# Mutations in a minibinder against a GIY-YIG nuclease family protein

The target is a GIY-YIG nuclease family protein from Planctomycetota.

Target sequence: MRRLPRFYCYLLLSDKGEVYCGYTNDIRRRFKEHNSSSNTGWTRGRRWRLLAVKCFLDDRSALLFERWVKKRRWMKPAWIRHSQPRLGELRRRHGISSPH

Starting binder: QDELEKLFSRLASSLDPKKRDLFELFFREVRGLYRRHKARGLEEAAERFASALLRRLAEELESLDDDAEDEALAAVYPKMSDGADAFEDFVENQ

Here is the predicted structure of the unmutated complex.
């Protein structure tokens, strides 16, 4: 368990097949926001499930990783393949509830 | 930790800009873990682990063509991520 501030990059998959890439310092809150009926952002109106997540100890590392993922189309497949087998542990470690 | 910074600078200087950017991303993660472990008085063991990890991954990056496409660079990511996880486990189990 990490005690320092944490920063997260994540991918979500919607029930419509859309993929969202985001960055946050509070993954639990952010995941709930995306799925909230009161969501006012562009992700509103969809049901989202976690596809990948990576945790960093500093803000700049997370932002650089997000930039890499958004600029390098190849990063998403590699990240998903690496993250998917670990999602159960990652959800428990970071307090992310997922309706499977 | 001058030794880990010196190693990073030396290894990074031989990499293309794209490779160097990815290697720097990885280095920052390893440095964060090292600094945490250093504060616990296990500096020598952590430095050796981190140094070996950085050398291995720099070698992976150098083995790619100088103008490697982003797809080839992305293929190194699982190895980088696994390495950082292994270092974190090492630190947490000391």
């Amino acid at each position: 368990m990490r005690r320092l501030p944490r920063f997260y990059c994540y991918l979500l998959l919607s029930d419509k097949g859309e993929v969202y890439c985001g960055y946050t310092n509070d993954i639990r809150r952010r995941f709930k926001e995306h799925n909230s009926s009161s969501n006012t952002g562009w992700t509103r109106g969809r049901r989202w499930r976690l596809l990948a997540v990576k945790c960093f100890l500093d803000d700049r590392s997370a932002l650089l990783f997000e930039r890499w993922v958004k600029k390098r189309r190849w990063m998403k497949p590699a990240w998903i393949r690496h993250s998917q087998p670990r999602l159960g542990e990652l959800r428990r470690r970071h307090g992310i509830s997922s309706p499977h | 930790q001058d030794e880990l910074e010196k190693l990073f600078s030396r290894l990074a200087s031989s990499l293309d800009p794209k490779k160097r950017d990815l290697f720097e991303l990885f280095f920052r993660e390893v440095r964060g873990l090292y600094r945490r472990h250093k504060a616990r008085g296990l500096e020598e063991a952590a430095e050796r682990f981190a140094s070996a990890l950085l050398r291995r991954l720099a070698e992976e990056l150098e083995s790619l063509d100088d103008d490697a496409e982003d797809e080839a660079l992305a293929a190194v990511y699982p190895k980088m991520s696994d390495g950082a996880d292994a270092f974190e486990d090492f630190v947490e189990n000391q």

All structures and binding effects are computed, not measured.

## Helix 2 and the middle of helix 4

In round 1, given Arg28Glu in binder helix 2, the model expects improved binding. The starting binder has no reliable placement, whereas Glu28 forms a salt bridge with target Arg60, a backbone hydrogen bond with Ser61 and a contact with Leu64. The charge reversal probably replaces repulsion with attraction. This variant becomes the template, the best design so far, on which new mutations are made.

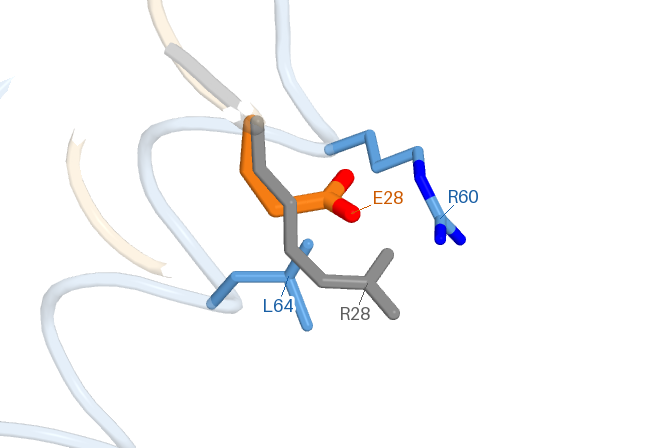
Arg28Glu near target Arg60 and Leu64, with the old binder laid onto the new pose, the old side chain gray, the new one orange and target residues blue. In every panel, a dashed line is a polar contact in that particular model; the text counts only contacts that most of the models share.

With Leu22Ile/Asp82Thr in place in round 2, the binder is predicted to underperform the template. The pose shifts, and binder position 22 moves from target Trp74 to Trp68. In helix 4, neutral Thr82 loses the aspartate's hydrogen bond to target His82 and salt bridge to Arg86, a plausible cost, although neither mutation is isolated. Both are dropped.

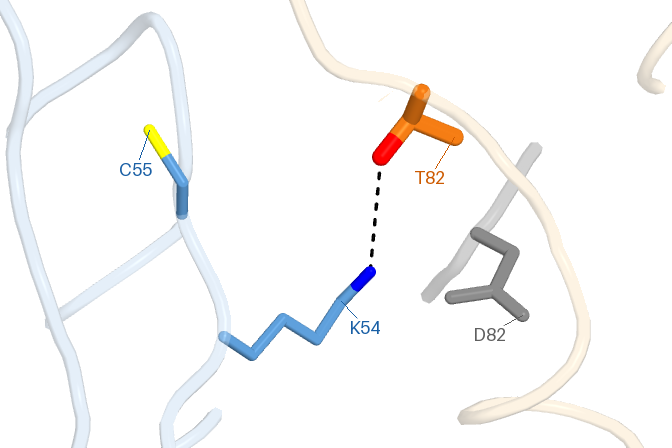
Asp82Thr near target Lys54 and Cys55, with the old binder laid onto the new pose.

The Pro78Leu/Asp85Glu variant of round 3 may well bind more tightly than the template, by prediction. In helix 4, Leu78 keeps proline's contact with target His82 and adds nonpolar Met75 and Trp79. Asp85 only grazes target Arg86, but the longer Glu85 reaches Cys55 and hydrogen-bonds to its backbone. Either mutation could explain the gain, and both are kept.

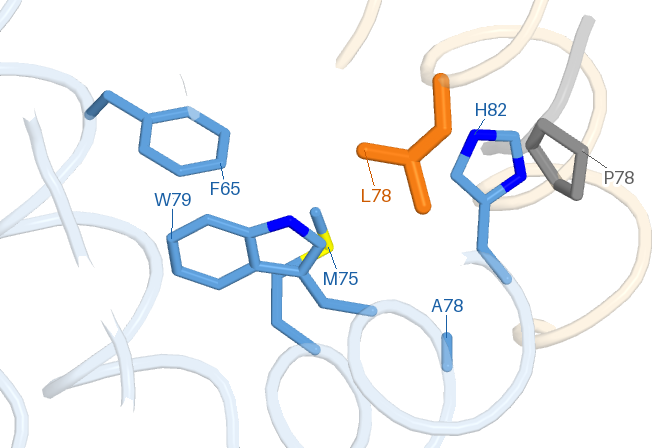
Pro78Leu among target Phe65, Met75, Ala78, Trp79 and His82.

## Along helix 4

Given Ala84Leu in round 4, the model expects greatly improved binding. Ala84 has no consistent partner and Leu84 merely brushes target Leu57, so direct contact does not explain a gain this large. Elsewhere, binder Arg40 gains target Met1 and Leu4, and binder Ala74 gains target Met75, while some other contacts lapse. Leucine may alter how the helices sit, and it joins the template.

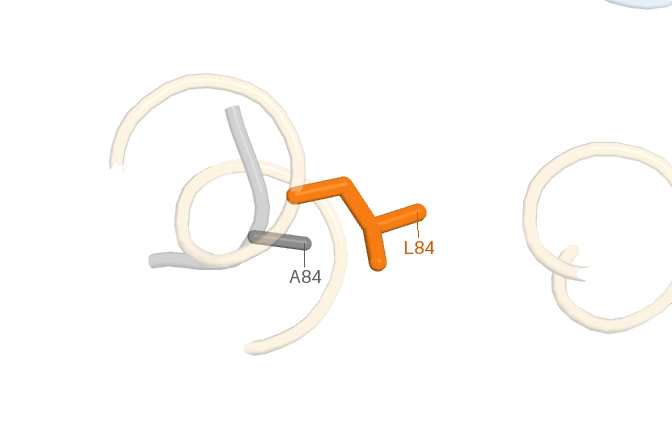
Ala84Leu, with no target residue close enough to be drawn.

With Glu88Asp in round 5, the binder is predicted to fall far below the template. Glu88 lies against target Arg6 and Leu57, while Asp88 scarcely reaches Leu57. Binder Glu29 also loses a salt bridge, and binder Arg36 loses hydrogen bonds to the target backbone. Since the charge is unchanged, length seems to matter, and Glu88 stays.

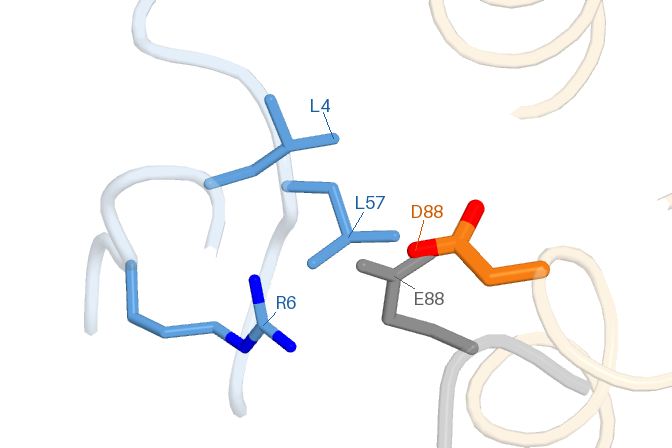
Glu88Asp near target Leu4, Arg6 and Leu57.

Taken alone, Glu85Tyr in round 6 is expected to bind less tightly than the template. Glu85 by now forms salt bridges with target Arg6 and Arg93. Tyrosine rests against target Arg6 and Cys55 but offers no negative charge, which likely explains the decline. The glutamate remains.

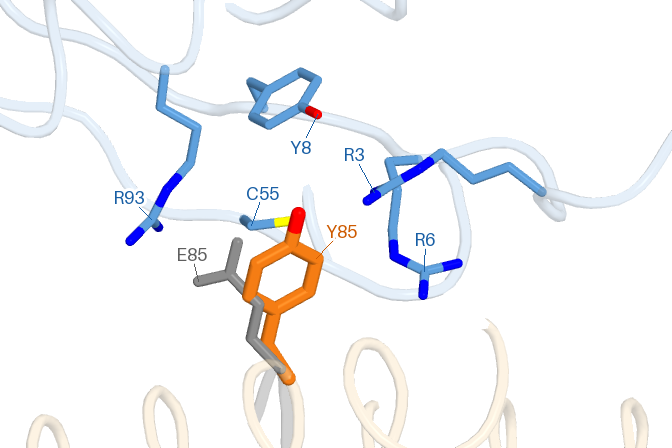
Glu85Tyr with target Arg3, Arg6, Tyr8, Cys55 and Arg93.

Given Tyr77Arg in round 7, the model expects sharply diminished binding. Tyr77 nestles against target Lys54, Phe65 and Met75, whereas the variant cannot be placed reliably. A positive charge probably suits neither the lysine nor its nonpolar neighbours, and the template keeps tyrosine.

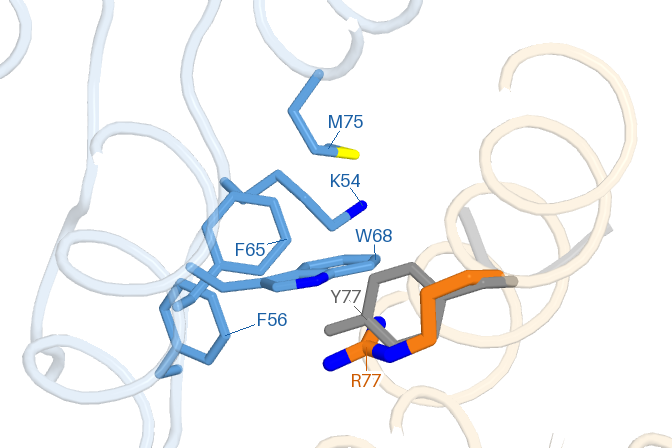
Tyr77Arg among target Lys54, Phe56, Phe65, Trp68 and Met75.

With Glu92Arg in round 8, the modelled binder underperforms the template. Salt bridges to target Arg3 and Arg6 give way to a contact with Met1. The target's basic N-terminal loop appears to prefer an acidic partner here, and Glu92 is retained.

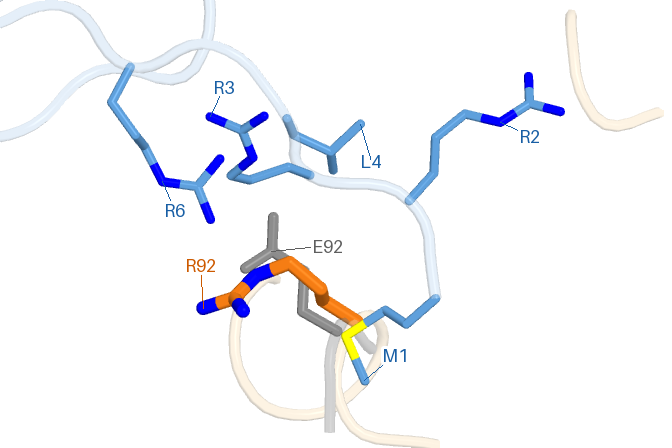
Glu92Arg beside target Met1, Arg2, Arg3, Leu4 and Arg6.

## Around target Lys54 and the aromatic surface

Round 9's Leu25Tyr/Ser81Asp variant is predicted to bind far less tightly than the template. Binder Leu25 normally sits against target Leu64, Phe65 and Trp68, and binder Ser81 hydrogen-bonds to target Lys54. The variant has no dependable pose and is discarded. Tyrosine may be too bulky, or aspartate may fit poorly despite its complementary charge.

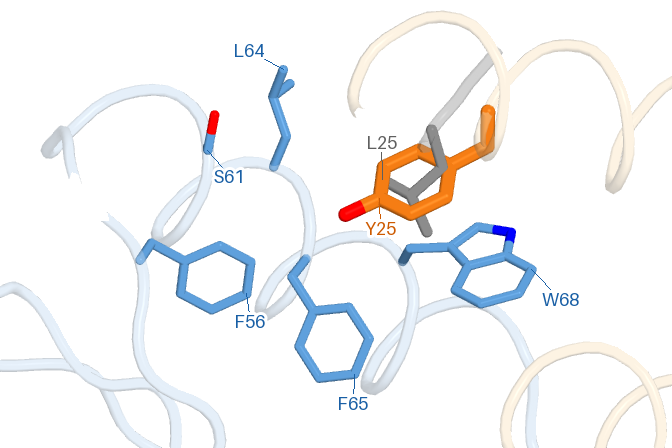
Leu25Tyr among target Phe56, Ser61, Leu64, Phe65 and Trp68.

Given Glu29Ala/Glu71Ser in round 10, the model expects much weaker binding. Ala29 gives up a salt bridge to target Lys54 and contact with Phe56, while Ser71 gives up a bridge to target Arg81 and contact with Ala78. Lost charge pairing is a likely cause, though each mutation's share is unknown. Both glutamates stay.

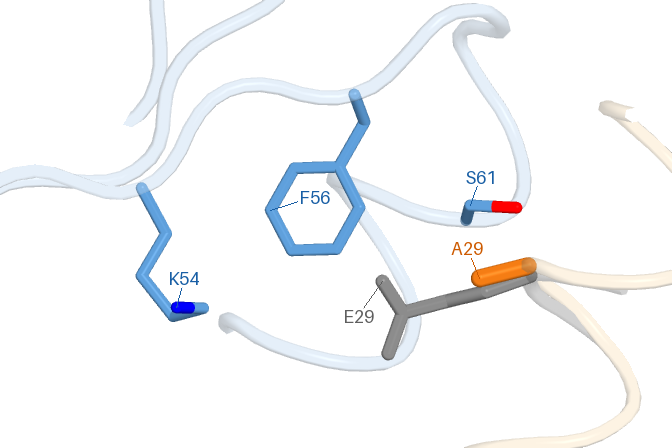
Glu29Ala near target Lys54, Phe56 and Ser61.

With Asp70Pro/Ala74Pro in round 11, the binder is predicted to roughly match the template. Pro70 still touches target Trp74 but loses the hydrogen bond to it, while Pro74 keeps target Trp74 and Met75 and adds Ala78. Gains and losses may cancel, and the template is unchanged.

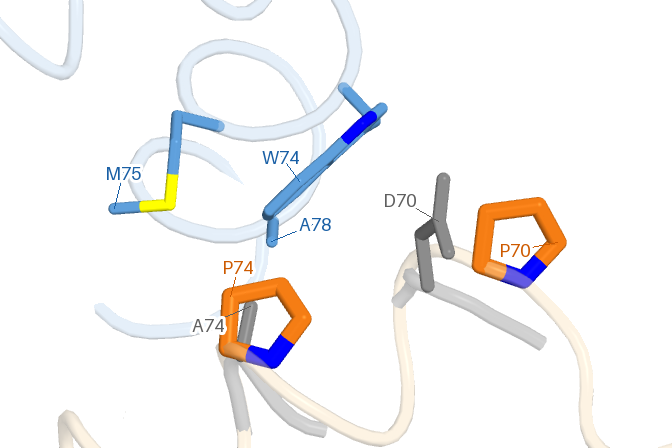
Asp70Pro/Ala74Pro beside target Trp74, Met75 and Ala78.

The Leu78Lys/Asp89Gly variant of round 12 is expected to bind much less tightly than the template. No trustworthy pose emerges. Lysine puts a charge where leucine meets target Lys54, Phe65, Met75, Trp79 and His82, and glycine removes a salt bridge to target Arg6 and may loosen the helix. Either could be responsible, and neither is kept.

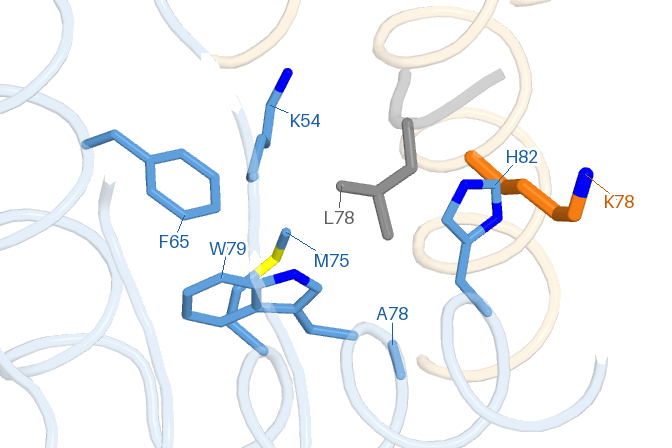
Leu78Lys, laid onto the earlier design's pose, among target Lys54, Phe65, Met75, Ala78, Trp79 and His82.

Given Asp21Ala/Asp70Asn in round 13, the model expects improved binding. Ala21 trades a salt bridge with target Arg72 for contact with Trp68, and Asn70 stays against target Trp74 without the aspartate's hydrogen bond. Neutral side chains may suit these tryptophans better, although the two effects cannot be separated. Both mutations enter the template.

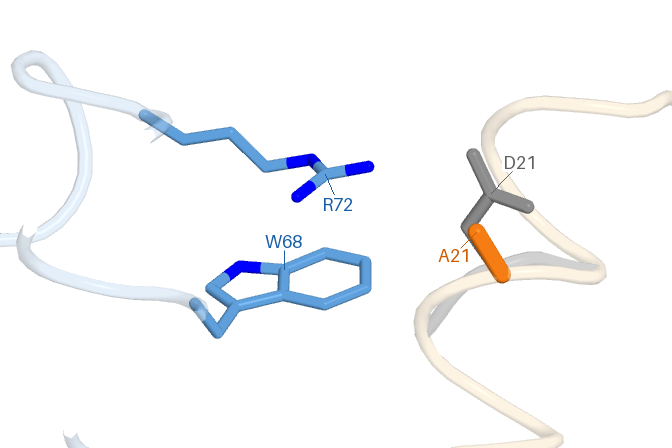
Asp21Ala near target Trp68 and Arg72.

With Leu25Ile/Ser81Tyr in round 14, the binder is predicted to trail the template badly. It has no reliable placement and is set aside. Branched isoleucine may fit target Leu64, Phe65 and Trp68 less well than leucine, or tyrosine may crowd the spot where serine bonds to target Lys54. As in round 9, the two positions are confounded.

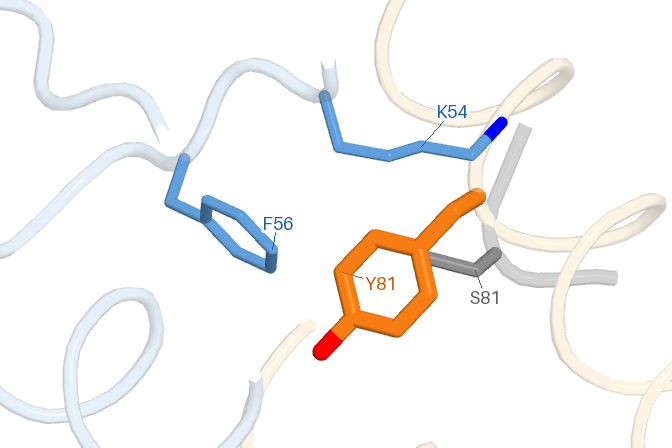
Ser81Tyr near target Lys54 and Phe56.

## Helix 2, from target Leu57 to Trp68

Taken alone, Leu33Phe in round 15 may well bind about as tightly as the template, according to the model. Both side chains lean on target Leu57, so the larger ring appears tolerated without adding much. Leu33 stays.

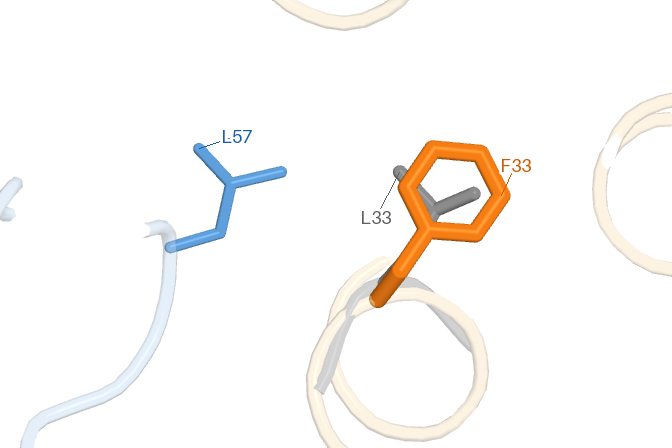
Leu33Phe beside target Leu57.

Given Arg36Tyr in round 16, the model expects greatly diminished binding. Tyrosine preserves contact with target Leu4 and Leu57 but loses arginine's hydrogen bonds to the backbone of Leu4, Pro5 and Leu57. These bonds apparently outweigh the like charge of nearby target Arg6, and binder Arg36 is retained.

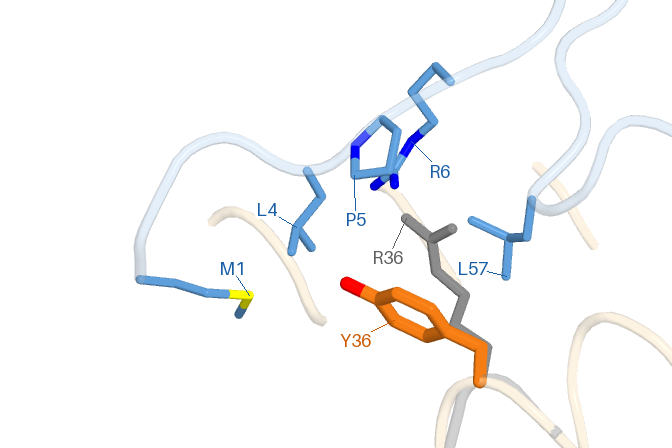
Arg36Tyr with target Met1, Leu4, Pro5, Arg6 and Leu57.

With Ala21Ser in round 17, the binder is predicted to perform about as well as the template. A hydrogen bond to target Trp68 replaces nonpolar contact with it, suggesting that either small, neutral residue serves. The template keeps alanine.

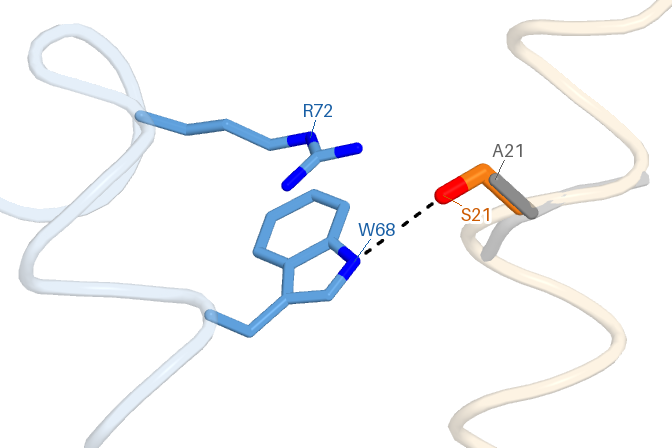
Ala21Ser near target Trp68 and Arg72.

## The whole interface

The best design carries Asp21Ala/Arg28Glu/Asp70Asn/Pro78Leu/Ala84Leu/Asp85Glu. It is predicted to bind far better than the starting binder, and its interface is modelled with confidence.

Final binder: QDELEKLFSRLASSLDPKKRALFELFFEEVRGLYRRHKARGLEEAAERFASALLRRLAEELESLDDDAENEALAAVYLKMSDGLEAFEDFVENQ

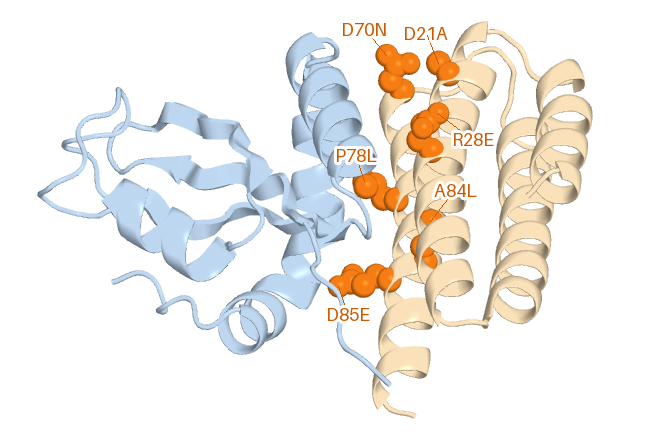
The final complex, with the target pale blue, the binder pale orange and side chains that differ from the start as orange spheres.

The predictions favor a binder whose helices 2 and 4 present a nonpolar centre flanked by acidic residues. Binder Leu25, Tyr77 and Leu78 cover the target surface formed by Leu64, Phe65, Trp68, Met75 and Trp79. Binder Glu28, Glu29, Glu71 and Asp82 pair with target Arg60, Lys54, Arg81 and Arg86, respectively, while binder Glu85, Glu88, Asp89 and Glu92 face target Arg3, Arg6 and Arg93.

On the binder, they also favor arginine at 36 for bonding to the target backbone, leucine at 84 despite its scant contact, and, more tentatively, a small neutral residue at 21 and serine at 81. Position 33 accepts leucine or phenylalanine.

The binder changes they disfavor are arginine at 28, 77 or 92, a shorter acid at 88, and tyrosine at 36 or 85. Paired mutations also caution against replacing Leu25 or Ser81, placing lysine at 78, or removing the acids at 29, 71, 82 and 89.